A nanobody against the helical face of HupG

A surface that mixes hydrocarbon with charge poses a chemical problem: a binder must cover the nonpolar patches without stripping water from charged groups and leaving them unpaired. The site considered here, on the hydrogenase expression/formation protein HupG from Alphaproteobacteria, is such a surface. It is mostly helical, with leucine, valine and tryptophan lying among acidic residues and an arginine.

The target sequence is: MPSALVRALNERAHLPVVDETNIDAFLAPAAGEPDNAVLFFTGDPAQRPEADDVAVVLPELMQVFRGRLRGAVVRRATEDKLKARFNVVVMPSLVVTRRDQPVGVLGKIRDWSEYVEKISAWLSPDVPVMVSSGGPKVEITHAGKEIAR

The starting nanobody is: QVQLVETGGGLVQAGGSLRLSCAASGRTISDLRIAWFRQAPGTEREFVALIYTMGFARYADSVKGRFVISRDNDKNMAYLQMNSLKSEDTAIYYCGADTRITNLLSTGVEAFDYWGQGTQVTVSS

Modelled complex:
Amino acid sequence: MPSALVRALNERAHLPVVDETNIDAFLAPAAGEPDNAVLFFTGDPAQRPEADDVAVVLPELMQVFRGRLRGAVVRRATEDKLKARFNVVVMPSLVVTRRDQPVGVLGKIRDWSEYVEKISAWLSPDVPVMVSSGGPKVEITHAGKEIAR
Amino acid sequence: QVQLVETGGGLVQAGGSLRLSCAASGRTISDLRIAWFRQAPGTEREFVALIYTMGFARYADSVKGRFVISRDNDKNMAYLQMNSLKSEDTAIYYCGADTRITNLLSTGVEAFDYWGQGTQVTVSS
């Protein structure tokens, strides 16, 4: 069962709860909605107490990225069905997407500055989406043009 | 710069309630973490409760379920509602503000850079 803090994300912060039946609808932005979303894979709070730490961090991130990022909590019972699609290997995790494709994953609890810096970078439209498992992957880093000069 | 002033302390019987107030001036608290700490004689200042900018709260285990922290950004106030008070809750209660937010999750005294003068809470049996 989710902790009180994780439940508050839906009940007080009004983040939708997504599962395999509605996640694609959530990830497809309506008119005027940003392309990017963050998905919170919580894990079992009894075995992963840092999930409550991420639950505290997420509303603060939603405030920082207001207008650029939509957020949702993945229903605990379906996390295992969805984790491979979003490259989640550890829980808790925050997955940043562009539409239905992951662009980055932050596993476990991180320093506040790391959340802000990495999510800011991942909201750039030039960032390539993560390639799902299934063979050799090649990432094109044209968003890092200054690096490749 | 923010100045904090606590009010609402006093003498209360065990099982009773008090509401502490923390009045802020000099800047709005809307983008600050606000915490309550307490200190009994001969002890270190200990964490009681923390409220984040978005209104989520965390509590020390010793007060969880009995105390409620809240904020009113329009009045530039934070509050600590203390219910089911016990003699071990007797302490000076301090309001602290974190204006730098370099470690969002820290509940240590070092994370808070501004403090009020404190207000005494005495719980009699």

Residues are numbered sequentially along each chain, without an antibody numbering scheme. All structures and effects are computed, by comparing predicted complexes, and none is measured. Each mutant is made from, and judged against, the best design so far, called the reference.

In the starting complex, the binder's CDR2 loop lays Tyr52 against target Val56, Met54 against Pro59, Glu60 and Gln63, and Phe56 against Ala8, Leu9, Ala13 and Pro59. Binder Thr53 hydrogen-bonds to Glu60 and Gln63, the Gly55 backbone hydrogen-bonds to Arg12, and Arg58 forms a salt bridge with Asp53. From CDR3, Leu104 covers target Val57, Glu60 and Trp112, while Leu105 covers Asp53, Val56, Val57 and Ile109.

The first mutant combines I101L, T107V and V109P in CDR3, and computed binding goes down sharply. The model can no longer place the nanobody with confidence. Binder Ile101 only grazes target Trp112 in the reference, and the other two positions make no lasting contact, so the contacts do not explain the loss.

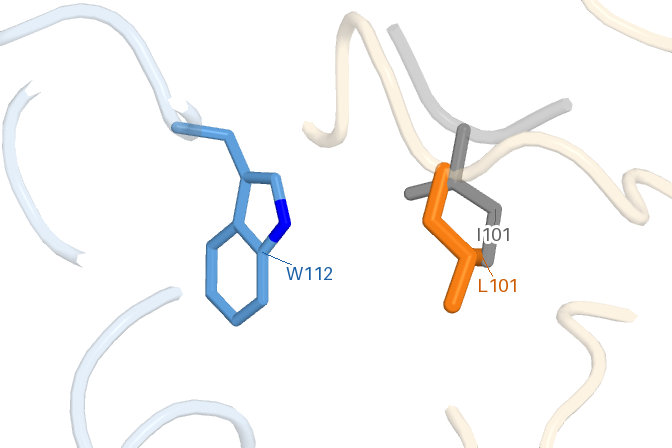
I101L beside target Trp112, with the old side chain in gray, the new one in orange and target residues in blue. Only one of the repeated predictions is pictured each time, with dashes for its possible hydrogen bonds; some don't hold up in repeat predictions, and the text doesn't count them.

With I101R, T102K and S106N, the nanobody is predicted to bind more tightly. Binder Arg101 forms a salt bridge with target Glu60, Lys102 brushes Trp112, and Asn106, like the serine before it, has no steady partner. Binder Thr53 also settles against Glu60, although both CDR3 leucines lose touch with target Val57. Pairing a carboxylate with a long, positive side chain is a plausible source of the gain, but the substitutions are not tested separately. This mutant becomes the reference.

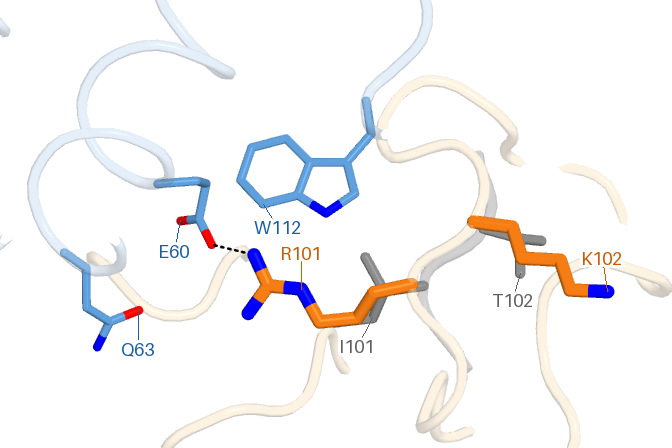
I101R and T102K with target Glu60, Gln63 and Trp112.

The combination Y52K, A57R and L104V is far less likely to bind, by the model, and yields no reliable complex. In the reference, binder Tyr52 rests on target Val56 and Glu60, Leu104 rests on Glu60 and Trp112, and Ala57 just reaches Leu5. Trading a ring for a charged chain and shortening the leucine could both uncover nonpolar surface.

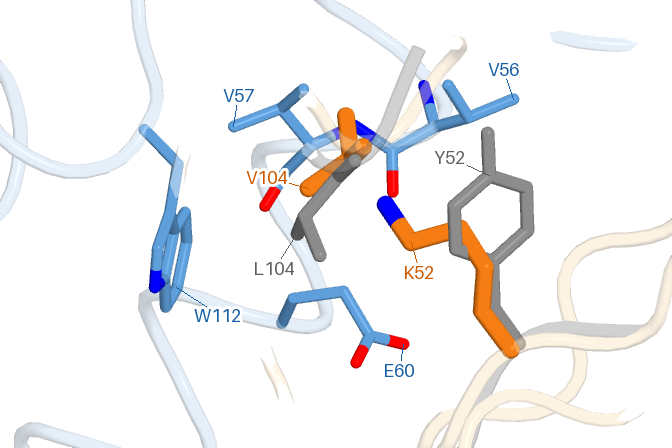
L104V and Y52K overlaid on the reference pose, with target Val56, Val57, Glu60 and Trp112.

Next come Y52H, T53Y and G55W, all in CDR2. Computed binding falls steeply, and the placement becomes uncertain. Binder Thr53 had been hydrogen-bonding to target Glu60 and Gln63, and the Gly55 backbone to Arg12. Large rings may not fit where small residues approach so closely, and histidine offers target Val56 less nonpolar surface than tyrosine does.

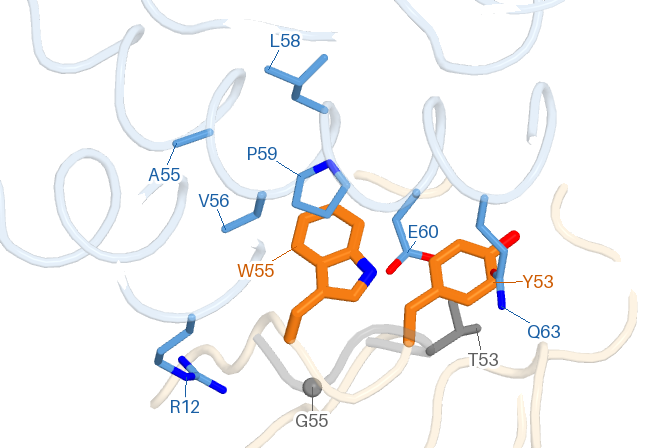
T53Y and G55W overlaid on the reference pose, with target Arg12, Val56, Pro59, Glu60 and Gln63.

The single substitution D98G raises computed binding. Neither aspartate nor glycine at this CDR3 position holds a contact with the target, but the neighbors rearrange. Binder Arg100 takes over the salt bridge to target Glu60 from Arg101, hydrogen-bonds to Gln63 and lies against Trp112. The effect therefore seems indirect: glycine may let the loop bend differently, and removing a negative charge may suit an acidic site. Gly98 is carried forward.

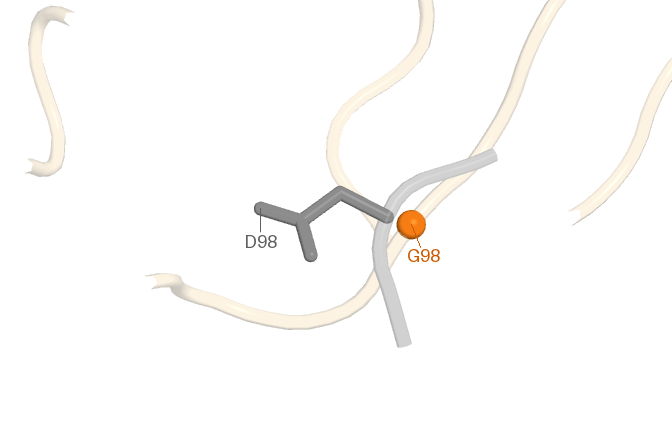
D98G, with no target residue near enough to be drawn.

A mutant bearing R101I, K102V and N103G is predicted to bind much more weakly, with no dependable pose. In the reference, binder Arg101 and Asn103 only skim target Trp112 and Asp111, respectively, while Lys102 lies against Asp111 and shares a backbone hydrogen bond with Trp112. Valine could in principle keep that bond, so the loss may instead reflect an altered loop shape or the removal of positive charge.

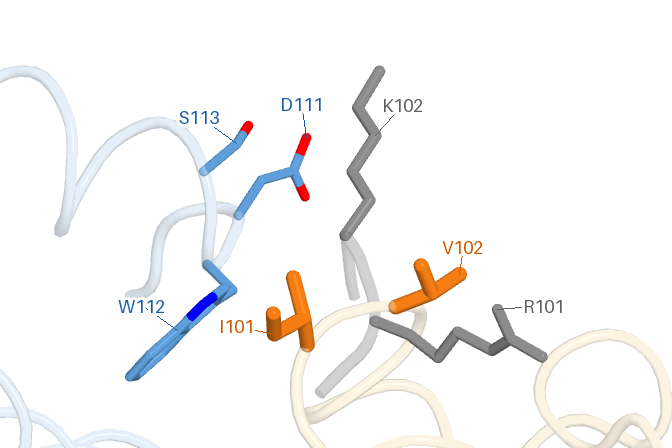
K102V and R101I near target Asp111, Trp112 and Ser113.

When M54L, A57T and R100S are introduced together, computed binding goes up. Binder Leu54 sits against target Ala13 and Pro59, giving up the methionine's contacts with Glu60 and Gln63, while Thr57 and Ser100 have no steady partners. Arg101 regains the salt bridge to target Glu60 and reaches Val64, and binder Arg58 adds a hydrogen bond to the backbone of target Asp52. Some hydrogen bonds from binder Thr53 are lost, as is the contact of Phe56 with target Pro59. It appears that either CDR3 arginine can serve Glu60, and that a branched hydrocarbon suits the alanine and proline patch. All three substitutions enter the reference.

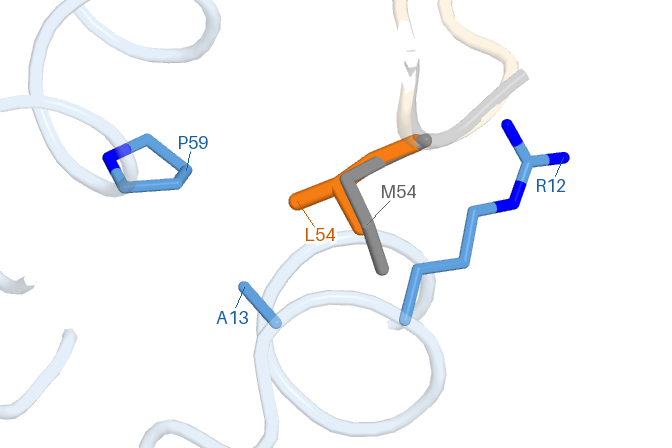
M54L, with the old binder overlaid on the new pose, beside target Arg12, Ala13 and Pro59.

The pair G55Y and F56Y makes the nanobody much less likely to bind, by the model, which finds no convincing placement. A ring at binder position 55 may disturb the backbone that bonds to target Arg12. The hydroxyl added to binder Phe56 may also be poorly accommodated against target Ala8 and Leu9, whose side chains cannot hydrogen-bond.

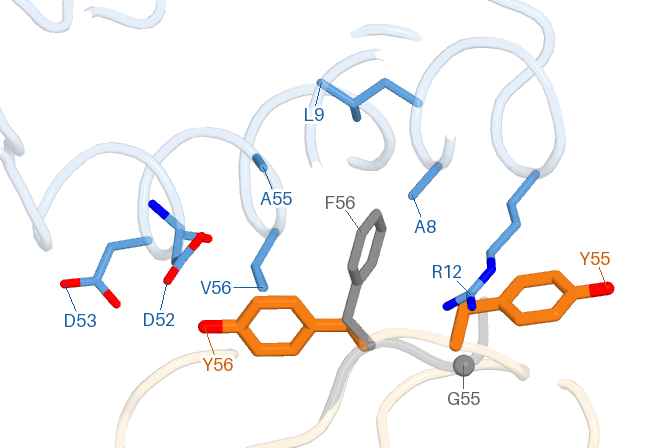
F56Y and G55Y overlaid on the reference pose, with target Ala8, Leu9, Arg12 and Val56.

For G55R with R58Q, computed binding drops a long way and the pose is again unresolved. Neutral glutamine cannot reproduce the salt bridge from binder Arg58 to target Asp53, and an arginine at binder position 55 would bring positive charge close to target Arg12. Either could account for the result.

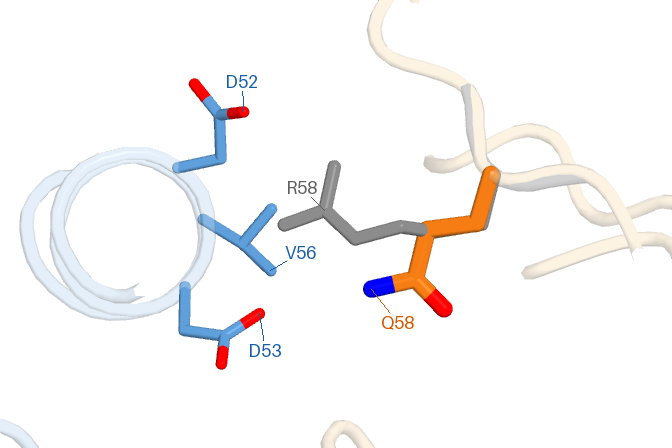
R58Q overlaid on the reference pose, with target Asp52, Asp53 and Val56.

Y52M and L54K together give a mutant predicted to bind far more weakly, without a well-defined complex. Methionine replaces the binder's flat ring on target Val56 with a flexible chain. Lysine brings a charge to target Ala13 and Pro59, which cannot neutralize it, and Arg12 nearby may repel it.

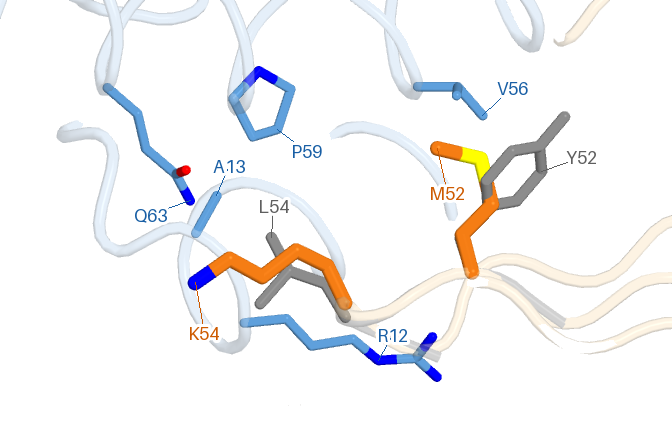
L54K and Y52M overlaid on the reference pose, with target Arg12, Ala13, Val56 and Pro59.

With L54M, R101L and K102P, computed binding goes down heavily, and no trustworthy pose emerges. Binder Arg101 in the reference bridges to target Glu60, hydrogen-bonds to Gln63 and lies along Val64 and Trp112; leucine could supply only the nonpolar part. Proline may constrain the loop where Lys102 brushes Trp112. Methionine at binder position 54 was compatible with earlier complexes, which casts more suspicion on the CDR3 changes without clearing it.

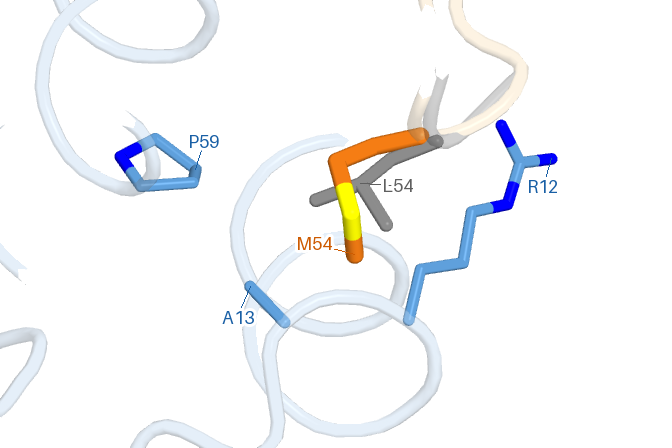
L54M overlaid on the reference pose, with target Arg12, Ala13 and Pro59.

The mutant carrying I34V in CDR1 and V109P in CDR3 is more likely to bind, by the model, and becomes the reference. Neither binder position engages the target before or after, so the contacts leave the gain unexplained. V109P was also in the first mutant, which shows that a substitution cannot be judged solely from the fate of its group.

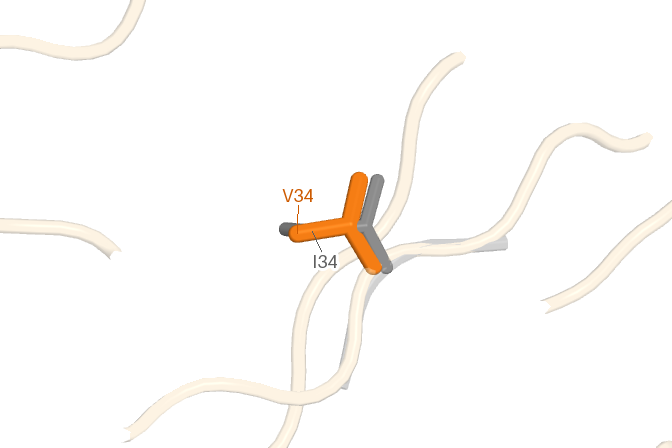
I34V, with no target residue near enough to be drawn.

Y52F and L54M lower computed binding greatly, although a pose survives. Binder Phe52 still covers target Val56, but Met54 touches only Ala13, whereas the leucine also reached Arg12 and Pro59. A hydrogen bond from binder Thr53 to target Glu60 and a contact from Leu105 to target Val57 do not compensate. Poorer coverage at position 54 is a reasonable explanation, though the missing tyrosine hydroxyl may also matter.

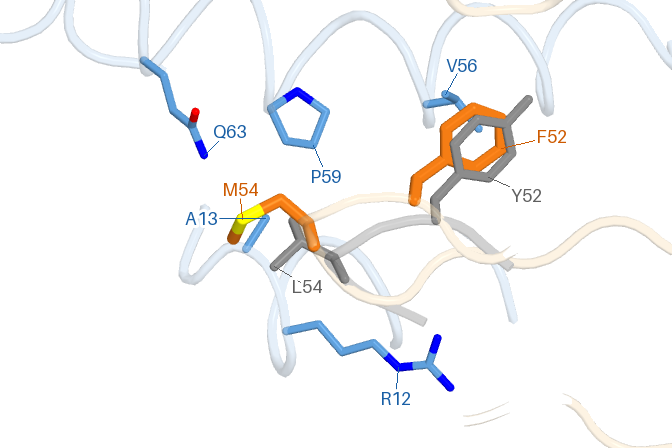
L54M and Y52F with target Arg12, Ala13, Val56 and Pro59.

The set Y52V, F56D and L104A is predicted to bind much more weakly, and the model cannot settle on a complex. Valine and alanine shrink the binder side chains that cover target Val56, Val57 and Trp112, while aspartate puts a charge where a ring met target Ala8 and Leu9. Loss of nonpolar burial is the likely common cause.

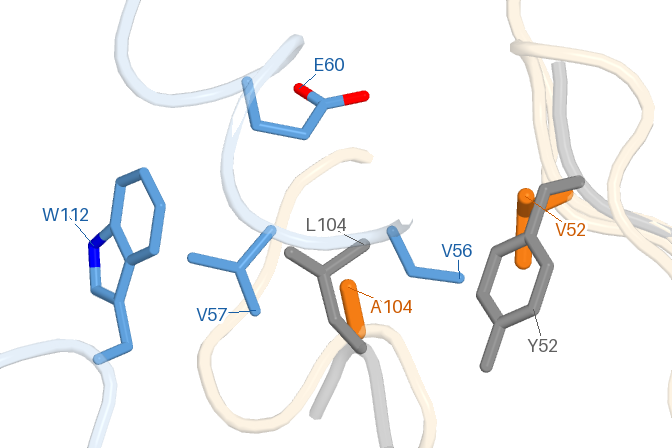
L104A and Y52V overlaid on the reference pose, with target Val56, Val57, Glu60 and Trp112.

L54E, made alone, sends computed binding far down. The pose shifts, and binder Glu54 keeps none of the leucine's contacts with target Arg12, Ala13 and Pro59. Although Arg12 might seem a partner for a carboxylate, no salt bridge forms. Burying charge on this largely nonpolar patch, not far from target Glu60, probably costs too much.

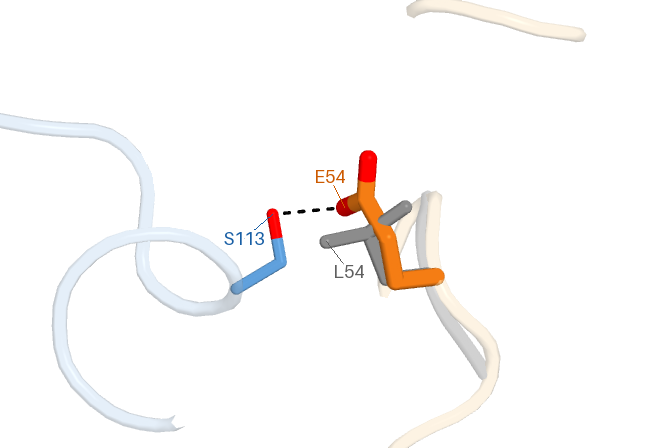
L54E, with the old binder overlaid on the new pose, near target Ser113.

The best design is thus the reference reached with I34V and V109P, which also carries M54L, A57T, D98G, R100S, I101R, T102K and S106N. It is predicted to bind far more tightly than the starting nanobody, and its interface is modelled with confidence.

Its sequence is: QVQLVETGGGLVQAGGSLRLSCAASGRTISDLRVAWFRQAPGTEREFVALIYTLGFTRYADSVKGRFVISRDNDKNMAYLQMNSLKSEDTAIYYCGAGTSRKNLLNTGPEAFDYWGQGTQVTVSS

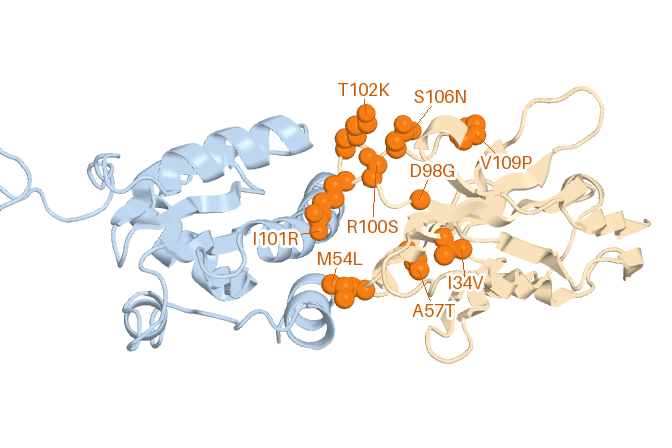
The whole final complex, with the target in pale blue, the binder in pale orange and side chains that differ from the start as orange spheres.

The predictions favor a binder that pairs the site's acids with arginine: Arg58 for target Asp53, and Arg101 for Glu60, where it also meets Gln63, Val64 and Trp112. Around these they favor substantial hydrophobic side chains, with Tyr52 on target Val56, Leu54 on Ala13 and Pro59, Phe56 on Ala8 and Leu9, and Leu104 and Leu105 across Val56, Val57, Ile109 and Trp112. Glycine is favored at binder position 55, beside target Arg12, and over aspartate at 98. The most direct warning is against a negative charge at binder position 54. On the evidence of combined substitutions only, the predictions also discourage bulk at 53 and 55, shrinking or charging the hydrophobic residues, and leaving either acid without its arginine.